The surface this binder covers is a stretch of helices with an adjoining loop, where nonpolar patches lie among charged side chains. It belongs to an ABC transporter Uup C-terminal domain-containing protein from a Chloroflexota bacterium.

Target sequence: MGEDDGDKLLPGEASSAHSGDADDARRWFETYDELCRLKQQILTDLESQKVRVPPEGDAEVKDDEAMLRDEYERLLERRNFWHAEFESRQGR

The starting design is a 76-residue minibinder: SKKSSLLDWLASDVKVRKKYGLKLTPKAAEKYIKVFLEIMKMDDDISDEEYEEEANVLIELFPKSQRKKAKKILFN

Co-folded model of the target and the binder:
């Protein structure tokens, strides 16, 4: 959970977190939303391809899918953070 | 480097696509480029030299047939 630990922010994200600028928050929300969409696309594509993986590859596909879902959840968390920041910075 | 997690993320996506035979369409490549450009716009500290290095790494992730167009977009 800590900012310093376990998470890597994208370039410029820390500065935007302190700016108080609603436009900065909107831009980060839109950026993370697109990253979520890109990750969803690869998860969708992988799901449709799973029918072609032979049974001996099932564990590897499951591991790769779990990794992608973990990445998606982190992107979604950052997207939701910036969405809340955008609303807060507008409503003050 | 501050950029490593973004390019690592994109490289991971491309590697998974190659591993499972998932085609990287030109449309998908354009979306990766657009996201890269938006993030670079928000980075006040990036030099022209650092941008060029990061953009070249991104280009090499794409199929060779798509690299000329990617260069045109990233360095226009």
């Amino acid at each position: 959970m800590g900012e310093d630990d376990g998470d890597k922010l994208l370039p410029g994200e820390a500065s935007s977190a302190h700016s108080g600028d609603a436009d900065d928050a909107r831009r980060w929300f839109e950026t993370y939303d697109e990253l979520c969409r890109l990750k969803q696309q690869i998860l969708t594509d992988l799901e449709s391809q799973k029918v072609r993986v032979p049974p001996e590859g099932d564990a590897e596909v499951k591991d790769d899918e779990a990794m992608l879902r973990d990445e998606y959840e982190r992107l979604l968390e950052r997207r939701n953070f910036w969405h809340a920041e955008f609303e807060s910075r507008q409503g003050r | 480097s501050k950029k490593s997690s973004l390019l690592d993320w994109l490289a991971s996506d491309v590697k998974v696509r190659k591993k499972y035979g998932l085609k990287l369409t030109p449309k998908a490549a354009e979306k990766y480029i657009k996201v890269f450009l938006e993030i670079m716009k928000m980075d006040d500290d990036i030099s022209d030299e650092e941008y060029e290095e990061e953009a070249n790494v991104l280009i090499e992730l794409f199929p060779k047939s798509q690299r000329k167009k990617a260069k045109k977009i990233l360095f226009n």

All structures and binding outcomes here are computer predictions, not measurements. Each round makes one or two swaps in the binder and is compared with the baseline, the best design so far.

Do Asp13 to Pro and Tyr20 to Leu increase predicted binding, decrease it or leave it unchanged? They decrease it sharply. Pro13 loses the salt bridge to target Lys39 and may strain the binder's first helix. Leu20 keeps target Leu46 but gives up Val53, Val61 and hydrogen bonds to Gln49 and Asp64. Either swap could be responsible.

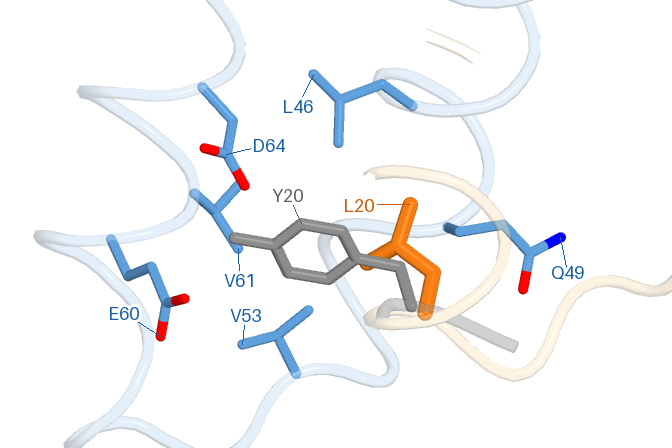
Tyr20 to Leu near target Leu46, Val61 and Asp64, with the old side chain gray, the new one orange and target residues blue. In every panel, a dashed line is a polar contact in that particular model; the discussion ignores those that don't recur across predictions.

What impact does Leu6 to Ala have on predicted binding strength? Essentially none, and the baseline stands. Both side chains only graze target Leu10, so there is probably little to lose.

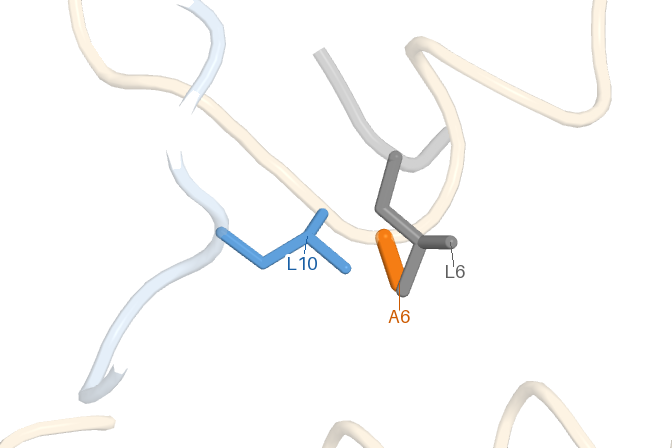
Leu6 to Ala beside target Leu10.

Would Asp43 to Glu be a step backward? No, the prediction is more like standing still. The longer loop residue keeps its contact with target Pro11 and adds a hydrogen bond to the Gly12 backbone, without evident benefit.

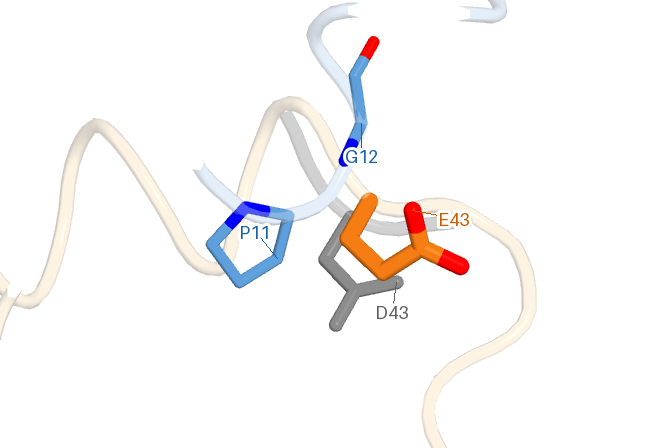
Asp43 to Glu beside target Pro11 and Gly12.

In which direction do Tyr20 to His and Leu22 to Glu push predicted binding? Downward. His20 retains the hydrogen bonds and trades target Val53 for Glu60. Glu22 hydrogen-bonds to target Gln49 but loses Leu46 and brings negative charge close to Asp45. Repulsion is a plausible cause, though the swaps are not separated.

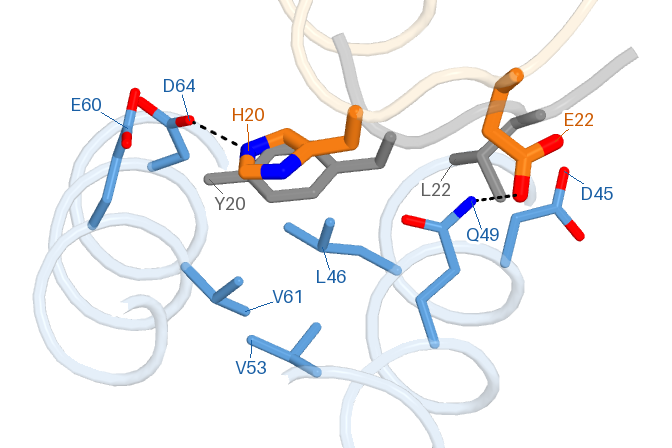
Tyr20 to His and Leu22 to Glu near target Asp45, Gln49 and Asp64.

True or false: Trp9 to Tyr strengthens binding? True, predicted binding improves, and this becomes the baseline. In the first helix, Tyr9 still rests against target Glu71 and Leu75, lets go of Leu10 and Leu35, and gains a backbone hydrogen bond to Lys39. Binder Ser5 also bonds to the backbone of target Leu9. The smaller ring may let the helix settle more comfortably.

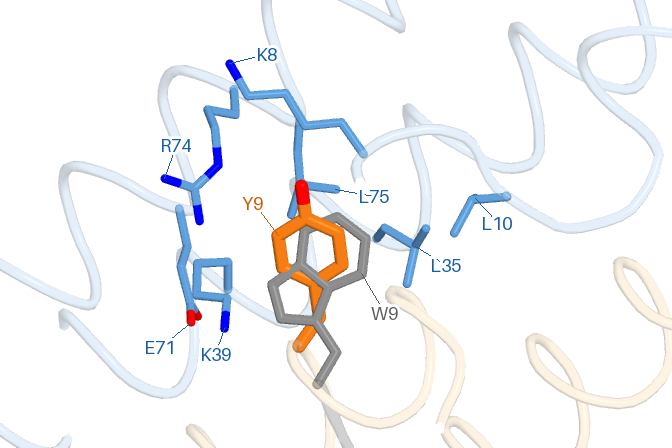
Trp9 to Tyr near target Lys39, Glu71 and Leu75.

Is binding increased, decreased or unchanged by Asp44 to Ser? Unchanged, in the model. The loop aspartate only brushes target Ser15 and the serine has no lasting partner, suggesting a peripheral position.

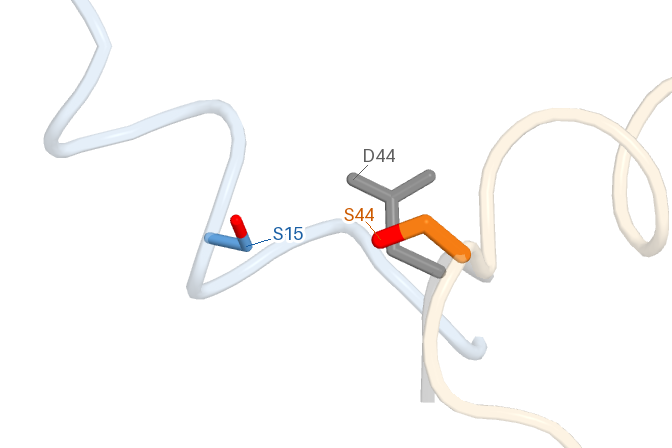
Asp44 to Ser near target Ser15.

How does Leu22 to Ala affect binding strength? It is predicted to fall. Leucine in this loop lies against target Asp45 and Gln49, which alanine scarcely reaches, and binder Tyr20 loses hydrogen bonds to Gln49 and Val61. Bulk here probably supports the neighbouring contacts.

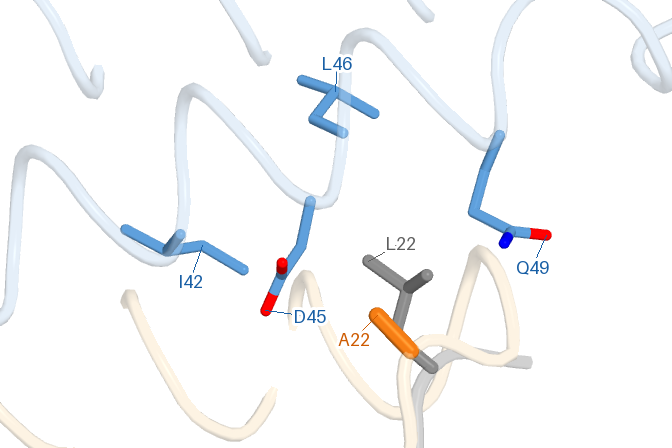
Leu22 to Ala beside target Asp45 and Gln49.

Would Val16 to Ile with Ile39 to Ala set the binder back? No, predicted binding holds level. Ile16 keeps target Ile42 and Leu68 and exchanges Leu46 for Asp64 and Met67. In the second helix, Ala39 largely withdraws from target Leu10, Pro11, Trp28 and Thr31. The swaps may offset each other, or both may matter little.

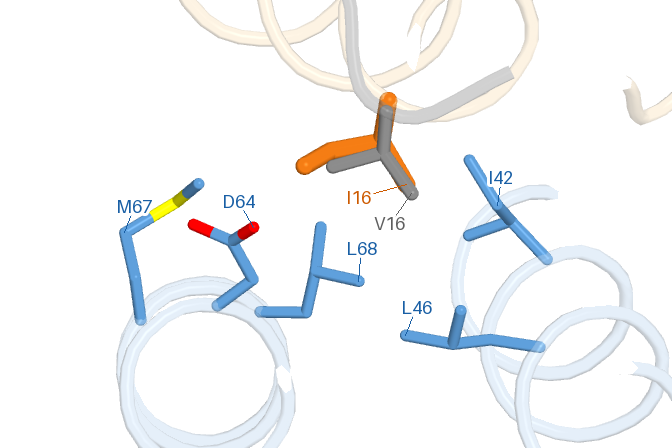
Val16 to Ile near target Ile42, Met67 and Leu68.

Which way does Leu6 to Ala move binding now that Tyr9 is present? Nowhere; the prediction stays put. Faint contact with target Leu10 and Leu35 becomes faint contact with Leu10 and Pro11, again suggesting a minor role.

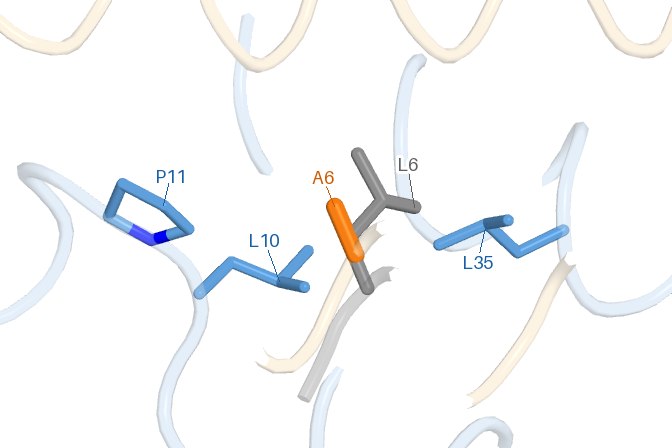
Leu6 to Ala near target Leu10, Pro11 and Leu35.

True or false: Ser12 to Leu with Asp13 to Gln strengthens binding? False; predicted binding gets much weaker. Leu12 replaces a hydrogen bond to target Glu71 with packing against Met67, Leu68 and Glu71. Gln13 still touches target Lys39, but a neutral amide cannot form a salt bridge, which may be the costlier loss.

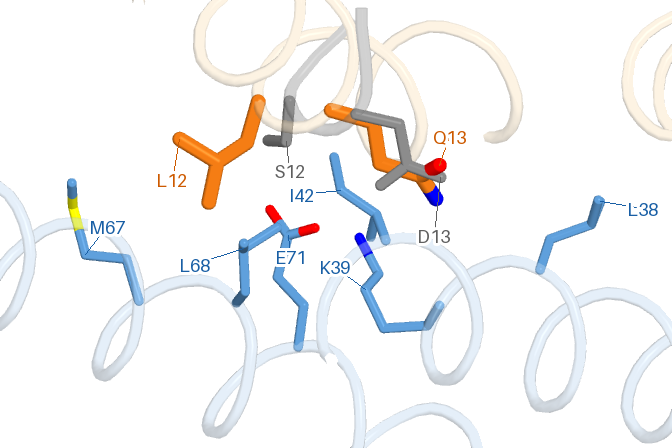
Ser12 to Leu and Asp13 to Gln near target Lys39, Leu68 and Glu71.

Does Asp43 to Glu raise, lower or preserve binding on this baseline? It preserves it, as computed. The hydrogen bond to the target's Gly12 backbone reappears, but exposed bonds compete with water and may be worth little.

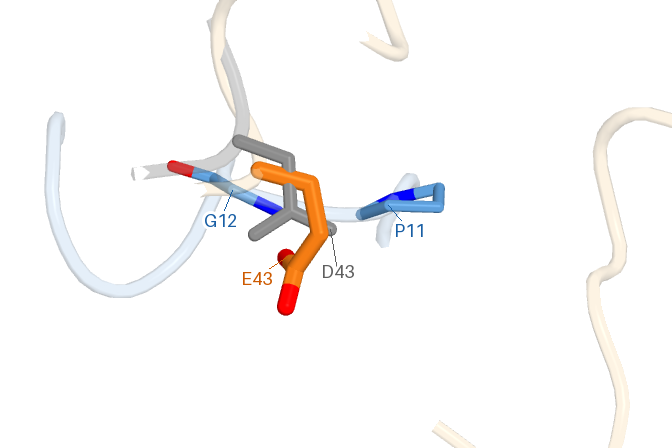
Asp43 to Glu next to target Pro11 and Gly12.

What do Ser12 to Met and Ile39 to Phe do to binding strength? It is predicted to be unaffected. Phe39 leaves target Pro11 and reaches Tyr32 and Leu35. Met12 makes the same contacts as Leu12 did and also forfeits the hydrogen bond to target Glu71, which points toward position 13 as the source of the earlier drop.

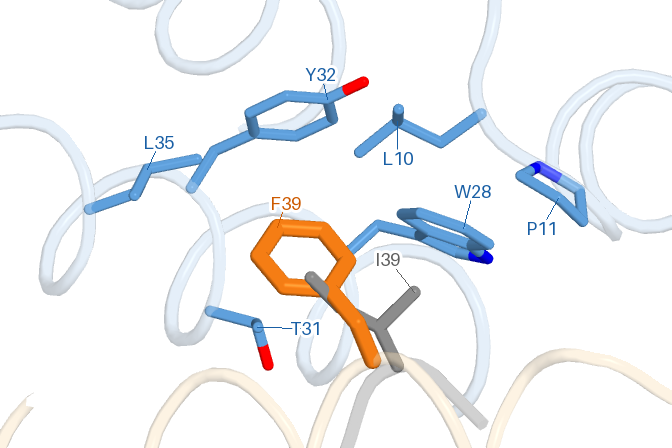
Ile39 to Phe near target Trp28, Tyr32 and Leu35.

Would Tyr9 to Val with Met42 to Ile be a step backward? Yes, predicted binding worsens. Val9 loses target Glu71, Leu75 and the hydrogen bond to Lys39, while Ile42 in the binder keeps target Trp28 but loses Arg27. Both branched replacements have less reach, and either could account for the decline.

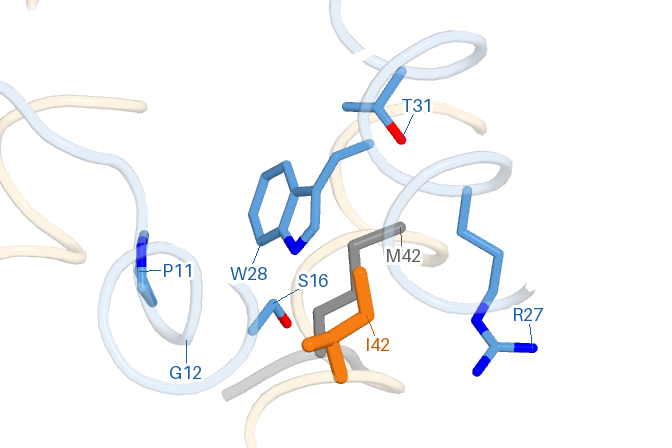
Met42 to Ile near target Arg27 and Trp28.

In which direction do Tyr9 to Trp and Ile39 to Ala push binding? Downward, by prediction. Trp9 meets target Lys8, Glu71 and Leu75 without the hydrogen bond to Lys39, and Ala39 makes no stable contact. Since tyrosine has already outperformed tryptophan on its own, the reversal likely contributes.

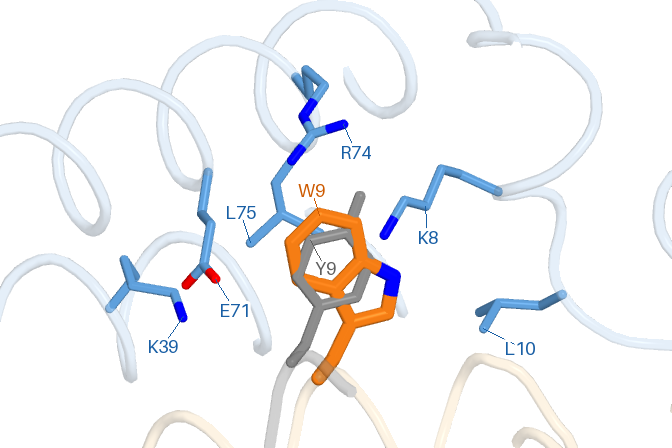
Tyr9 to Trp near target Lys8, Glu71 and Leu75.

True or false: Tyr20 to Glu with Ile39 to Ala strengthens binding? False; predicted binding is essentially unchanged. Glu20 still lies against target Leu46, Val61 and Asp64, but loses Val53 and hydrogen bonds to Val61 and Asp64, and sits near the like charges of Glu60 and Asp64. Ala39 again makes only light contact. The contacts do not explain why this is tolerated.

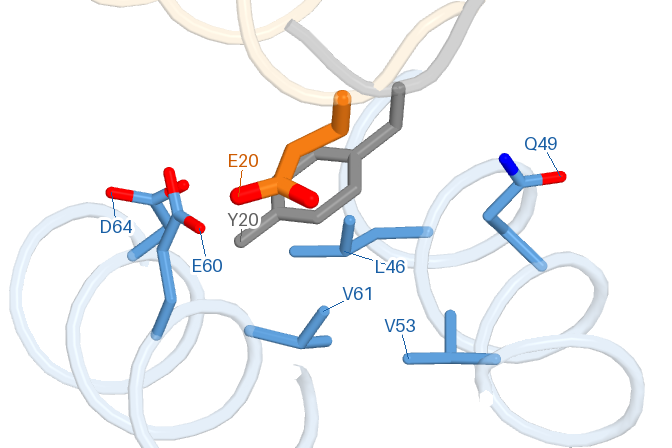
Tyr20 to Glu near target Leu46, Glu60 and Asp64.

Is binding increased, decreased or unchanged by Arg17 to Tyr? Decreased, in the model. Tyrosine keeps the contact with target Ile42 but loses the salt bridge to Asp45, and binder Tyr9 and Tyr20 each lose a hydrogen bond. A flexible, positive side chain seems to suit this acidic neighbourhood better than a rigid ring.

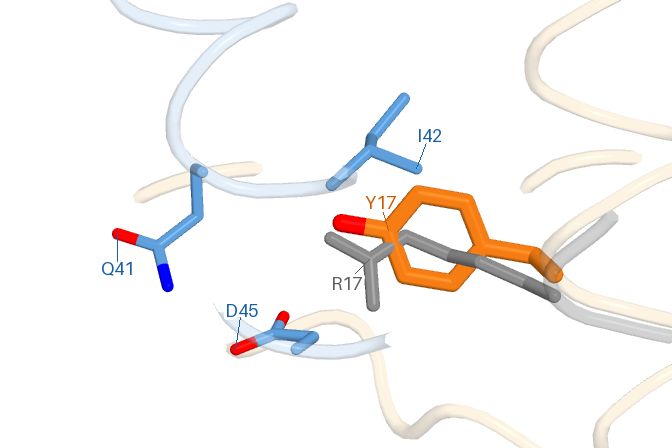
Arg17 to Tyr beside target Ile42 and Asp45.

What impact do Leu22 to Ile and Ile39 to Val have? Predicted binding strength increases, and both join the baseline. Ile22 adds target Ile42 to its contacts with Asp45 and Gln49, while Val39 keeps Leu10 and Pro11 and releases Trp28 and Thr31. Improved nonpolar fit may be the reason, though neither swap is tested alone. The gain comes despite losing binder Arg17's salt bridge and some of Tyr20's hydrogen bonds.

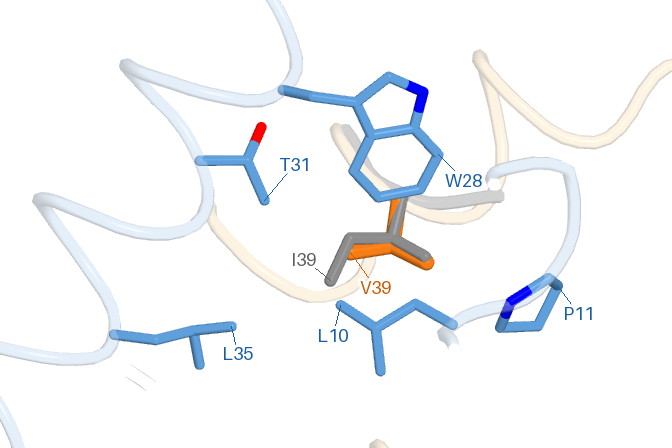
Ile39 to Val near target Leu10, Pro11 and Trp28.

Would Asp13 to Asn with Tyr20 to Asp be a step backward? Yes, predicted binding worsens greatly. Asn13 reduces the salt bridge with target Lys39 to a hydrogen bond. The short Asp20 loses target Val53 and Val61 and places negative charge near Asp64. Both changes could contribute.

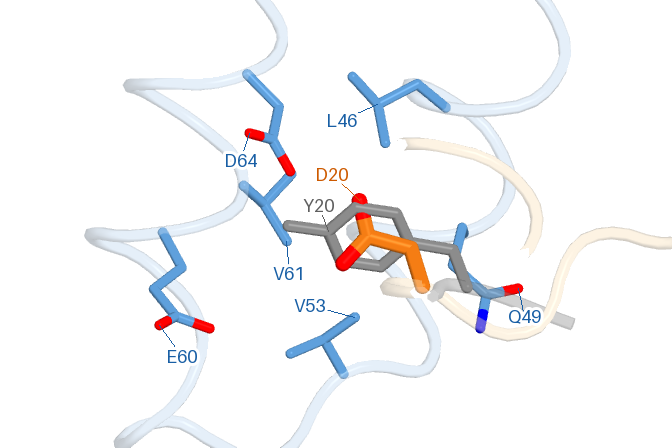
Tyr20 to Asp near target Leu46, Val61 and Asp64.

The best design overall carries Trp9 to Tyr, Leu22 to Ile and Ile39 to Val. It is predicted to bind far better than the start, with a confidently modelled interface.

Final sequence: SKKSSLLDYLASDVKVRKKYGIKLTPKAAEKYIKVFLEVMKMDDDISDEEYEEEANVLIELFPKSQRKKAKKILFN

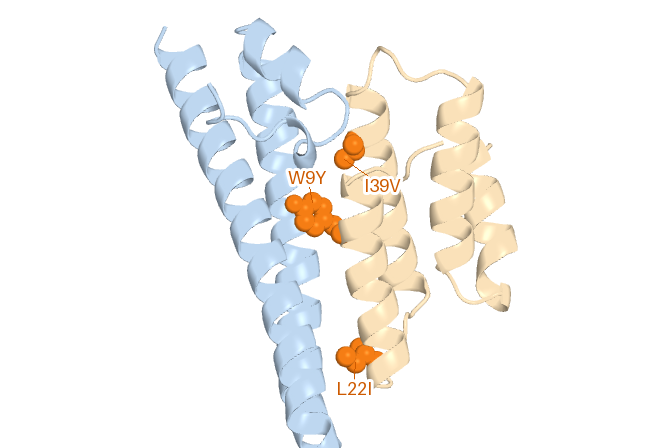
The final complex, with the target pale blue, the binder pale orange and side chains that differ from the start as orange spheres.

What does this target want from a binder? The predictions favor a first helix that combines nonpolar packing with well-placed charges. Aspartate at 13 pairs with target Lys39, and every large drop includes its removal, though always alongside another swap. Position 9 does better with tyrosine than tryptophan, and position 17 with arginine than tyrosine. Val16 covers target Ile42, Leu46 and Leu68, while Lys19 pairs with Glu60 and Asp64. Tyr20 spans target Leu46, Val53 and Val61, although glutamate is tolerated there in one pairing.

Beyond that helix, the predictions favor a bulky nonpolar residue at 22, with isoleucine there accompanied by valine at 39, and retaining Met42 against target Arg27 and Trp28. The swaps tried at 6, 43 and 44 make little difference. The changes to avoid are neutralizing position 13, shrinking 22 and, less certainly, putting an acid at 22 or a short side chain at 9 or 20.